# Mutating a minibinder against a Magasanikbacteria RNA-binding protein

A phenylalanine sits on a strand of the target, flanked by a leucine and a lysine, so that an aromatic ring, an aliphatic side chain and a positive charge lie close together. The target is an RNA-binding protein from Candidatus Magasanikbacteria, or possibly one domain of it, and the binder is a helical protein of 79 residues.

Target sequence: MPLSFLGDTLKNRIAAQTPLKKQLQASRIVECAKELLLEMFGKEQERNIAALFLKNRTLTISCANSAVAQEVRLRQQEIVNGVNAKIGKNEVDRIRYLL

Starting binder: MSEYELAAEFILENIADARENGGSPTLVAESFVRRAVQRGNPALLAALRLVIRKYEESDSPSDRRVARRIEEKLEEESQ

This is the structural model for those sequences.
């Protein structure tokens, strides 16, 4: 097998895997956040508080109304710490409330 | 650009952010539907119908799935 072919194939596989791996890690972070929110707020609030996505170390959380958003704001550090603990590393810095 | 067209772009931006960042495009869309219905917001409802029109004509099966979810959720929330 030619060395140039093997080297080019490896570079292409690494480049293709990096976006997929990053996306899978982000998806796991969102799932950990969903679990944490269920633990913190209970199943009765499941329709009112939802983790949506992680962008730029900011977790976007949908809030049904301003009262829910205020609860999320007051417990922001607990959410950040709890999600990072479920992940096992520091991936979330802050919360964005989506009303 | 009208108020509902700006709202539609905002919805599309958040759907794209979810798609690109390990989130669920359909859950984001459902969240906007829930808000539009909860508040009775005509501009947000019009924005959601514009998102439906844009996505149902899309070549992307993922986009077409989002359009169907918005339609289904609007029906659920109106009952």
């Amino acid at each position: 097998m030619p060395l140039s072919f093997l080297g080019d194939t490896l570079k292409n596989r690494i480049a293709a895997q990096t976006p997929l791996k990053k996306q899978l890690q982000a998806s796991r972070i969102v799932e950990c956040a969903k679990e944490l929110l269920l633990e913190m707020f209970g199943k009765e609030q499941e329709r009112n508080i939802a983790a949506l996505f992680l962008k730029n170390r900011t977790l976007t959380i949908s809030c049904a109304n301003s009262a829910v958003a205020q609860e999320v704001r007051l417990r922001q550090q607990e959410i950040v710490n709890g999600v990072n603990a479920k992940i096992g590393k520091n991936e979330v810095d802050r919360i964005r409330y989506l009303l | 650009m009208s108020e509902y067209e700006l709202a539609a772009e905002f919805i599309l931006e958040n759907i794209a952010d979810a798609r690109e960042n390990g989130g669920s495009p359909t859950l984001v869309a459902e969240s906007f539907v829930r808000r539009a219905v909860q508040r009775g917001n005509p501009a947000l409802l019009a924005a959601l119908r514009l998102v439906i029109r844009k996505y149902e004509e899309s070549d992307s099966p993922s986009d077409r799935r989002v359009a169907r979810r918005i339609e289904e959720k609007l029906e659920e929330e109106s009952q």

All structures and binding effects here are computed, and none has been tested experimentally. At the start, binder helices 1 and 2 lie against the target strands bearing Leu52, Phe53, Lys55, Ser62, Arg96 and Leu98. Each design mutates the best design so far and is compared with it. Mutated positions always belong to the binder.

## Design 1: N14F + R39E

Asn14 in helix 1 hydrogen-bonds to target Arg96, while Arg39 in helix 2 grazes target Cys63, Ala64 and Leu99. When introduced into this binder, the pair is predicted to impair binding. Phe14 rests against target Phe53, Arg96 and Leu98, but binder Phe10 leaves Leu98 and Glu39 finds no lasting partner. The new packing may not repay these losses.

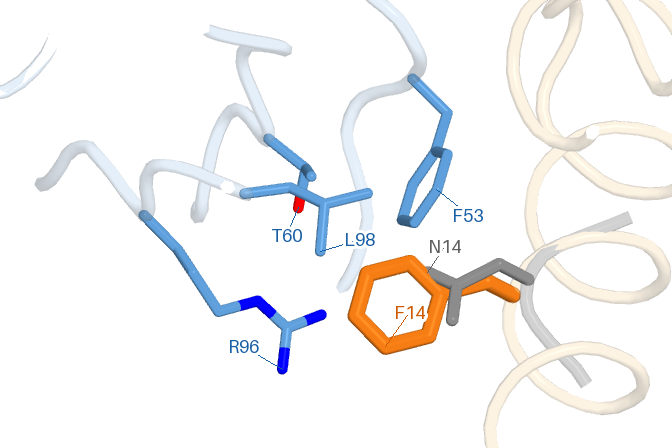
N14F, with the old side chain gray, the new one orange, and target Phe53, Thr60, Arg96 and Leu98 blue. Only one of the repeated predictions is pictured each time, with dashes for its possible hydrogen bonds; the text follows the consensus of the predictions, so the two can differ.

## Design 2: R19I + F32L

The backbone of Arg19 in helix 1 hydrogen-bonds to target Gln23, and Phe32 in helix 2 lies against target Leu98. Predicted binding holds. The binder shifts and Ile19 only brushes Gln23, but Leu32 still meets Leu98, suggesting that this contact does not require a ring.

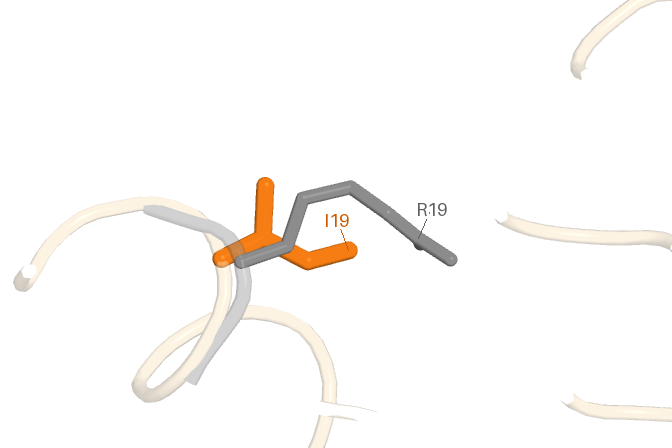
R19I, with no target residue near enough to draw.

## Design 3: L12I + E20N

In helix 1, Leu12 has no persistent target contact and Glu20 skims target Gln23. Introduced into the binder, these mutations give an improved predicted affinity, and both are kept. Neither new residue engages the target steadily, although binder Ser31 now meets target Leu52. The contacts do not clearly explain the gain.

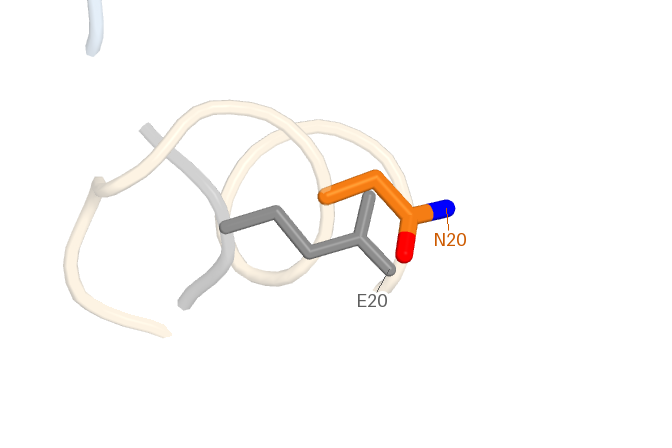
E20N, with no target residue within drawing range.

## Design 4: G22H + V28I

Let's talk about G22H + V28I. Loop residue Gly22 grazes target Gln23, Ala26 and Ser27, and Val28 in helix 2 sits against target Leu52 and Phe53. The pair is predicted to hurt binding badly, and no reliable bound arrangement emerges. Added bulk at either position could be responsible.

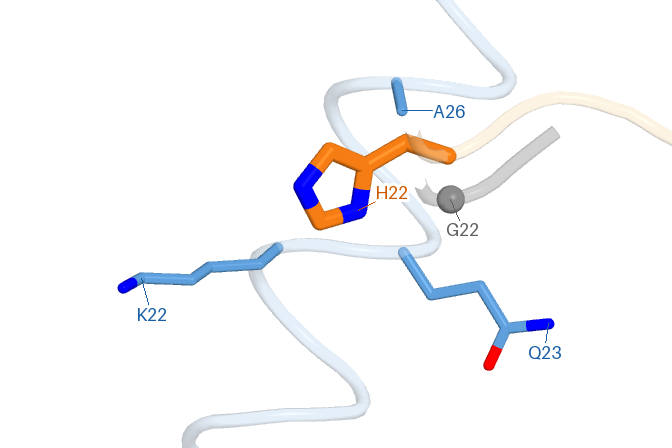
G22H beside target Lys22, Gln23 and Ala26.

## Design 5: F10Y + L27I

Phe10 in helix 1 contacts target Leu98, and Leu27 in helix 2 contacts target Leu52. When introduced together, the mutations impair modeled binding. Tyr10 keeps Leu98 and adds a hydrogen bond to target Arg96, but Ile27 hardly reaches Leu52 and binder Val28 loses target Phe53. Looser packing along helix 2 may outweigh the new bond.

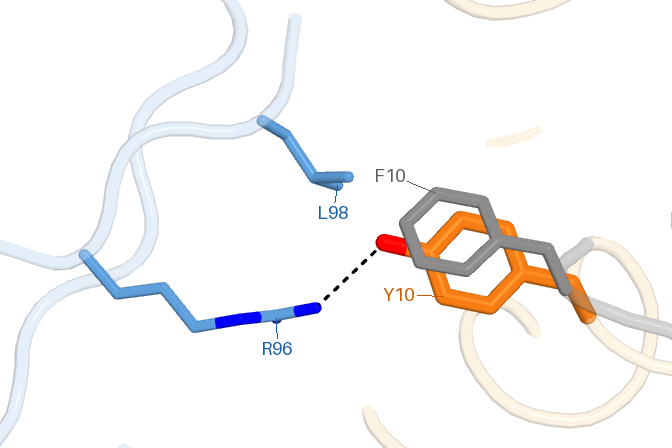
F10Y with target Arg96 and Leu98.

## Design 6: A18V + E77P

Ala18 in helix 1 nestles against target Phe53, and Glu77 in helix 4 forms a salt bridge with target Arg47. Predicted binding worsens sharply, and the binder cannot be placed with confidence. Valine may crowd the ring, while proline removes the charge and may disrupt its helix.

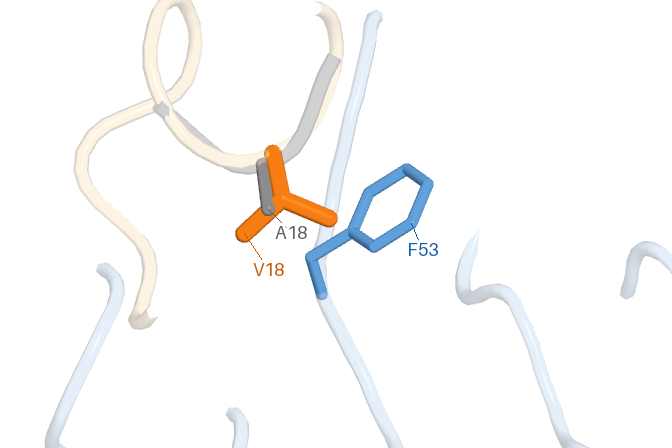
A18V laid onto the earlier design's pose, beside target Phe53.

## Design 7: F10L + G22K

Phe10 leans on target Leu98, and Gly22 lightly touches the target helix around Ala26. Introduced into the binder, the pair severely compromises computed affinity. The binder docks differently, with Leu10 against target Ser66, Arg73 and Tyr97, and Lys22 without a regular partner. Either mutation might disfavor the original arrangement.

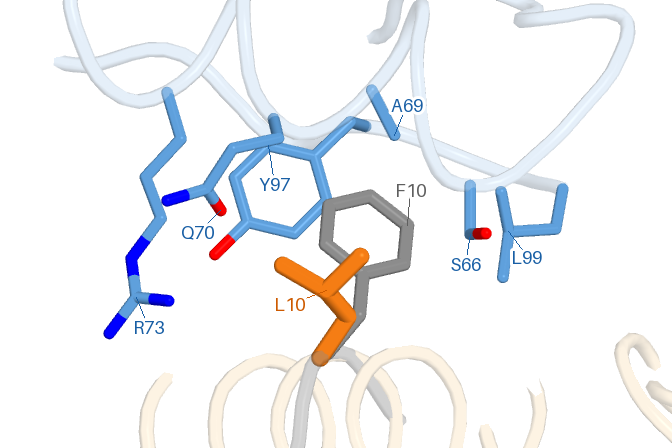
F10L near target Ser66, Arg73 and Tyr97, with the old binder laid onto the new pose.

## Design 8: S31Y + R39F

Consider S31Y + R39F, both in helix 2. Ser31 touches target Leu52 and hydrogen-bonds to target Ser62, while Arg39 now bonds to the target backbone at Cys63 and Ala64. The pair is expected to hurt binding greatly, and the complex is too uncertain to read. Tyrosine may be too large, and phenylalanine cannot replace arginine's hydrogen bonds.

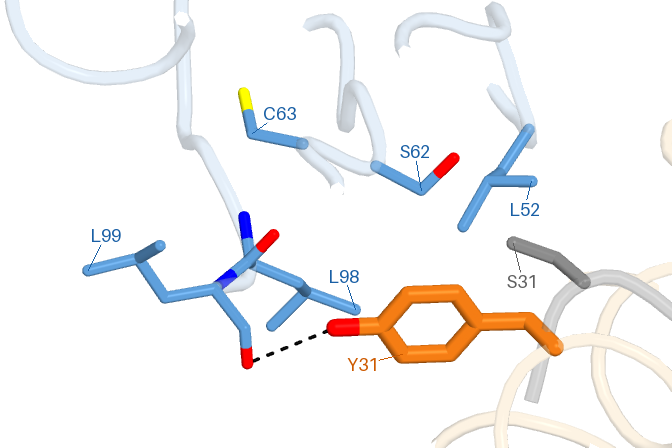
S31Y among target Leu52, Ser62, Cys63, Leu98 and Leu99.

## Design 9: R35K + K54E

Arg35 in helix 2 hydrogen-bonds to target Ser62 and the backbone of target Arg47 and Asn48, and lies along Cys63 and Ala64. Lys54 in helix 3 has no stable target contact. When introduced into this binder, the pair improves predicted binding and is carried forward.

Lys35 keeps a bond to target Ser62, bonds to the backbone of Leu98 and rests on Leu99. Glu54 stays unengaged, and binder Ser31 loosens its hold. Lysine may suit the end of the target chain better, though the charge reversal at position 54 could also contribute.

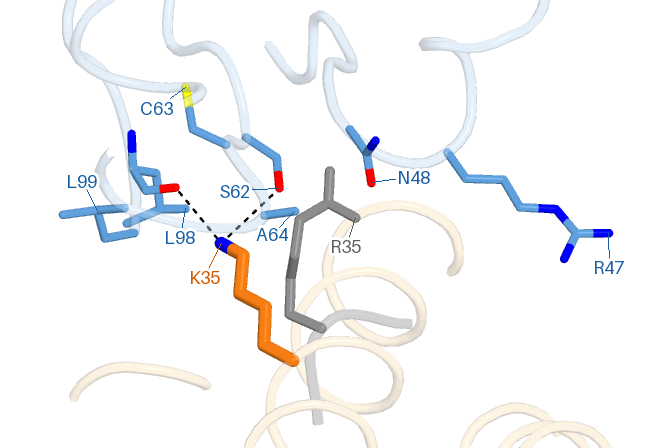
R35K with target Arg47, Asn48, Ser62, Leu98 and Leu99.

## Design 10: N14W + D17Q

Asn14 bonds to target Arg96, while Asp17, a helical turn away, touches target Phe53 and forms a salt bridge with target Lys55. Modeled binding worsens greatly, leaving no trustworthy placement. Tryptophan's bulk and the loss of the negative charge are both plausible causes.

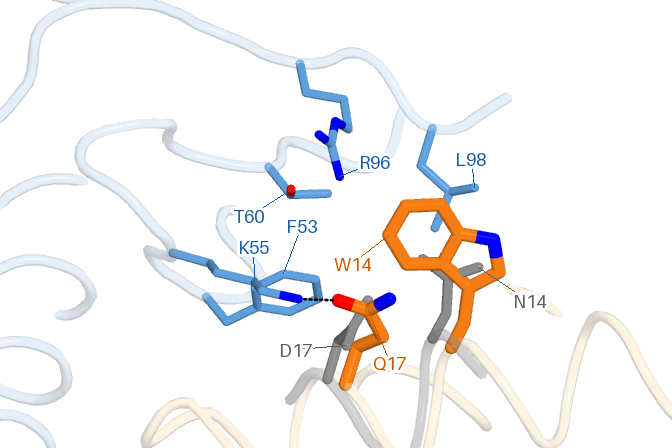
N14W + D17Q with target Phe53, Lys55, Arg96 and Leu98.

## Design 11: K35Q + L74F

Lys35 links target Ser62, Leu98 and Leu99, whereas Leu74 in helix 4 makes no lasting target contact. Introduced together, the mutations give a far weaker predicted affinity. The binder shifts, Gln35 holds only Leu99, and Phe74 remains unengaged. Lysine's reach and charge probably matter, though Phe74 could also disturb the binder's fold.

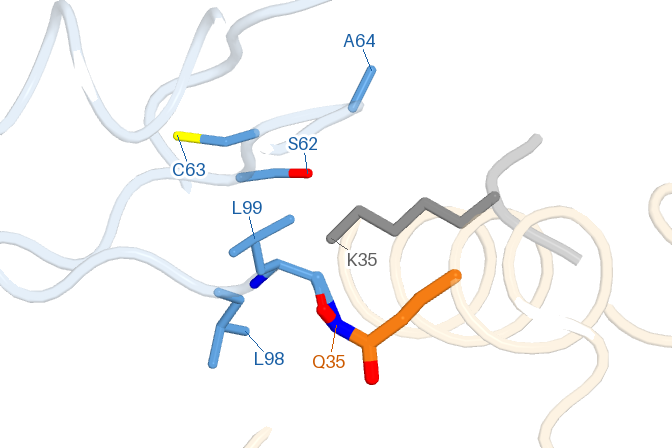
K35Q with target Ser62, Leu98 and Leu99.

## Design 12: F10K + F32Y

Let's talk about F10K + F32Y, which replaces phenylalanines that both touch target Leu98. It leaves predicted binding about the same. Lys10 has no consistent partner, while Tyr32 stays on Leu98. The ring at position 10 thus appears dispensable, at least alongside Tyr32. The pair is not kept.

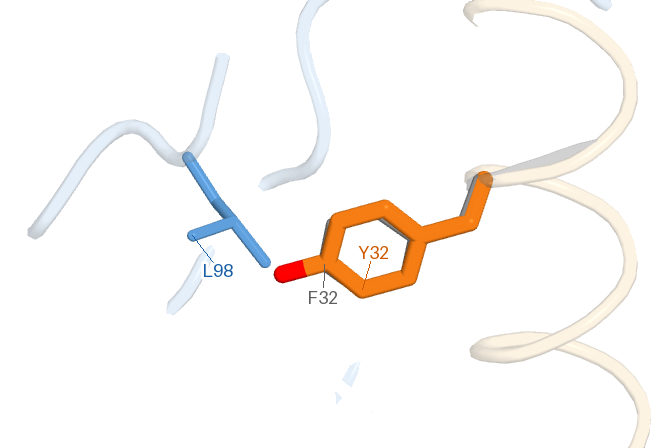
F32Y beside target Leu98, with the old binder laid onto the new pose.

## Design 13: G22A + S31T

Gly22 skims the target helix around Ala26, and Ser31 now only brushes target Leu52 and Ser62. When introduced into this binder, the pair has little effect on predicted binding and is set aside. Ala22 settles against Ala26 and Thr31 against Ser62. Both positions seem to have room for a small addition.

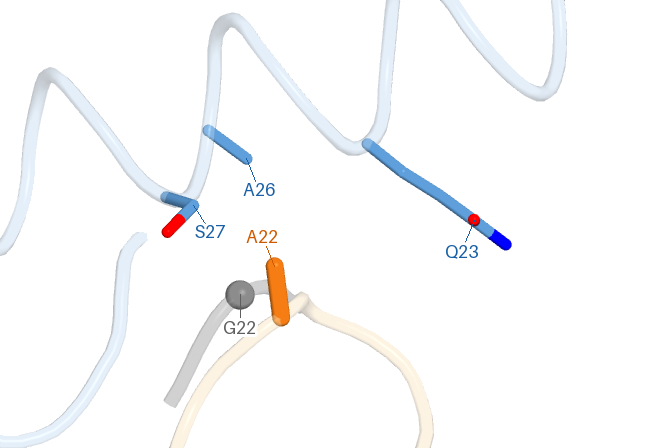
G22A with target Gln23, Ala26 and Ser27.

## Design 14: A18L + Q38M

Ala18 contacts target Phe53, and Gln38 in helix 2 grazes target Ala64. Computed binding worsens steeply, with no dependable docking. As with valine, crowding at position 18 is a likely reason, although neither enlargement is tested alone.

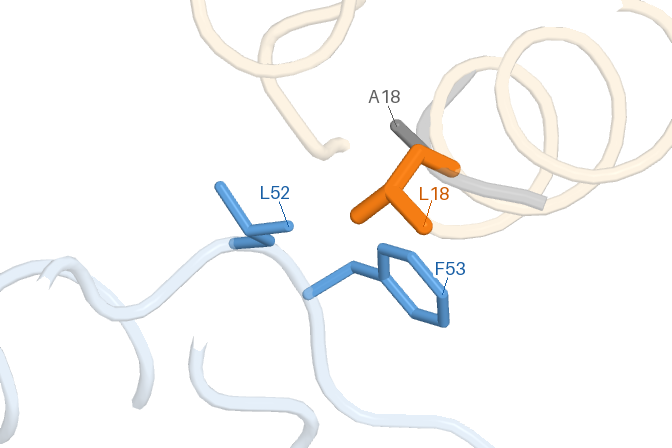
A18L laid onto the earlier design's pose, beside target Leu52 and Phe53.

## Design 15: V28I + Q38N

Val28 lies against target Leu52 and Phe53, and Gln38 just reaches target Ala64. Introduced into the binder, the pair compromises predicted affinity. Ile28 keeps valine's partners, but binder Ala18 loses Phe53 and Asn38 makes no steady contact. The extra carbon at position 28 may nudge helix 1 off the ring.

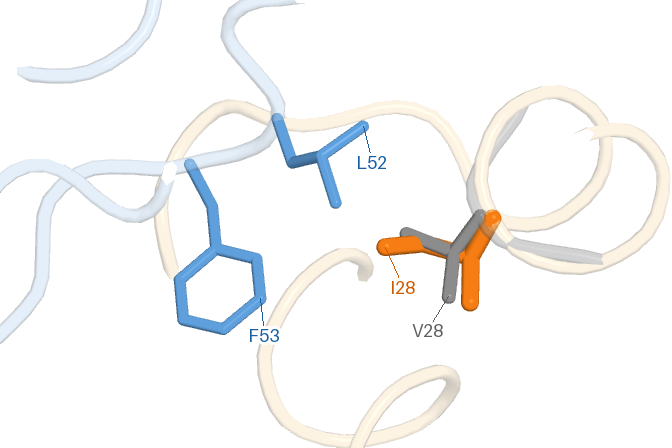
V28I with target Leu52 and Phe53.

## Design 16: N21G + R39N

Consider N21G + R39N. Loop residue Asn21 touches target Phe53 and Lys55 and makes a backbone-to-backbone hydrogen bond with Leu54, while Arg39 bonds to the backbone of target Ala64. The pair is predicted to hurt binding. Gly21 retains only the backbone bond and Asn39 loses Ala64, so both shorter residues may give up useful contacts.

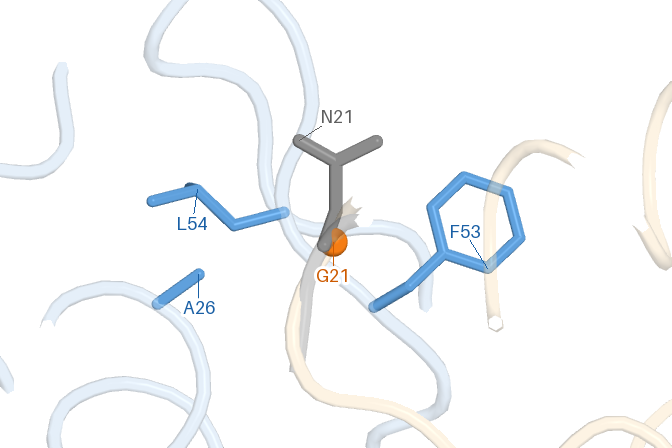
N21G near target Ala26, Phe53 and Leu54, with the old binder laid onto the new pose.

## Design 17: F10W + S24F

Phe10 sits on target Leu98, and loop residue Ser24 lightly touches target Leu52. When introduced together, the mutations impair predicted binding. Trp10 keeps Leu98 and Phe24 gains target Ser27, so the contacts leave the decline unexplained.

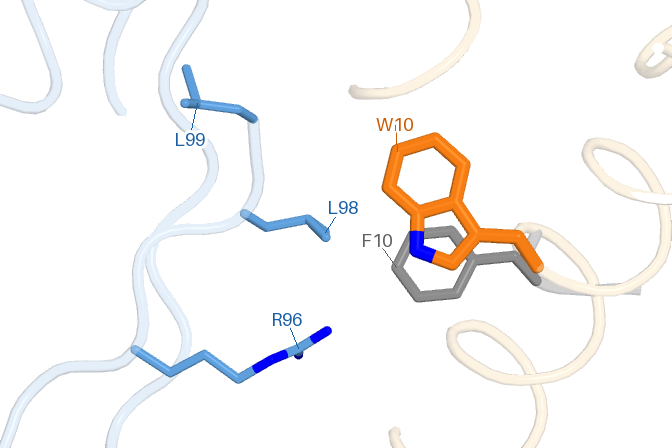
F10W with target Arg96, Leu98 and Leu99.

## Design 18: L27K + S31V

Leu27 rests on target Leu52, and Ser31 grazes target Leu52 and Ser62. Predicted binding improves, and both mutations are kept. Val31 sits against Ser62, while Lys27 only brushes target Ala50 and Leu52. Binder Glu9, Asn21 and Lys35 gain contacts with target Leu6, Leu54 and Cys63, respectively. Compact valine may seat helix 2 better, but its effect cannot be separated from lysine's.

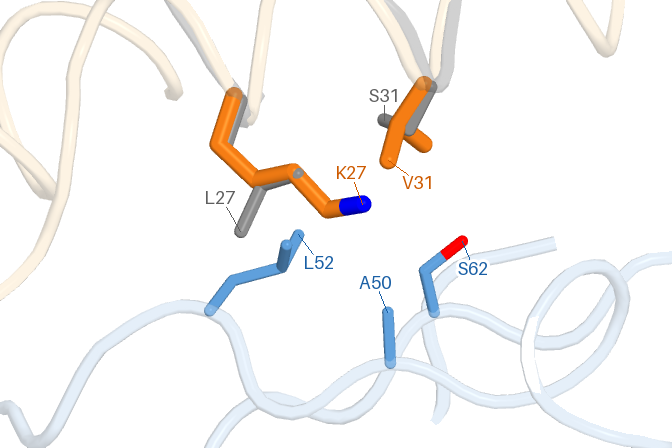
L27K + S31V near target Ala50, Leu52 and Ser62, with the old binder laid onto the new pose.

## L12I + E20N + L27K + S31V + R35K + K54E

Design 18, which includes the mutations from designs 3 and 9, is the best overall. It is predicted to bind far better than the start, and its interface is modeled with confidence. The binder also engages the target's helices: Ile12 meets target Leu6 and Leu10, Glu13 forms a salt bridge with target Arg13, and Leu50 touches target Leu3.

Final binder: MSEYELAAEFIIENIADARNNGGSPTKVAEVFVRKAVQRGNPALLAALRLVIREYEESDSPSDRRVARRIEEKLEEESQ

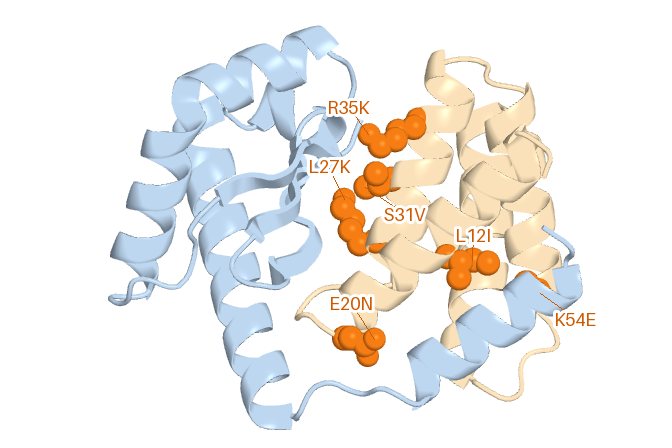
The final complex, with the target pale blue, the binder pale orange, and side chains that differ from the start as orange spheres.

## What this target wants

Because mutations come in pairs, preferences at single positions are inferences. Around target Leu52, Phe53 and Lys55, the predictions favor a close fit from the binder: tiny Ala18, compact Val28, acidic Asp17, and Asn21 using both side chain and backbone. Near target Arg96 they favor polar Asn14, and on target Leu98 a hydrophobic or aromatic residue at binder position 32.

Along target Ser62 to Ala64, they favor a small residue such as valine at binder position 31, with Lys35 and Arg39 as long, positive donors to the target backbone.

The predictions argue against enlarging binder positions 18 and 28, placing bulky residues at 14, 22 or 31, using larger rings at 10, or putting proline in helix 4. A new contact is not enough to justify a mutation, since several designs gain one and still have weaker predicted binding.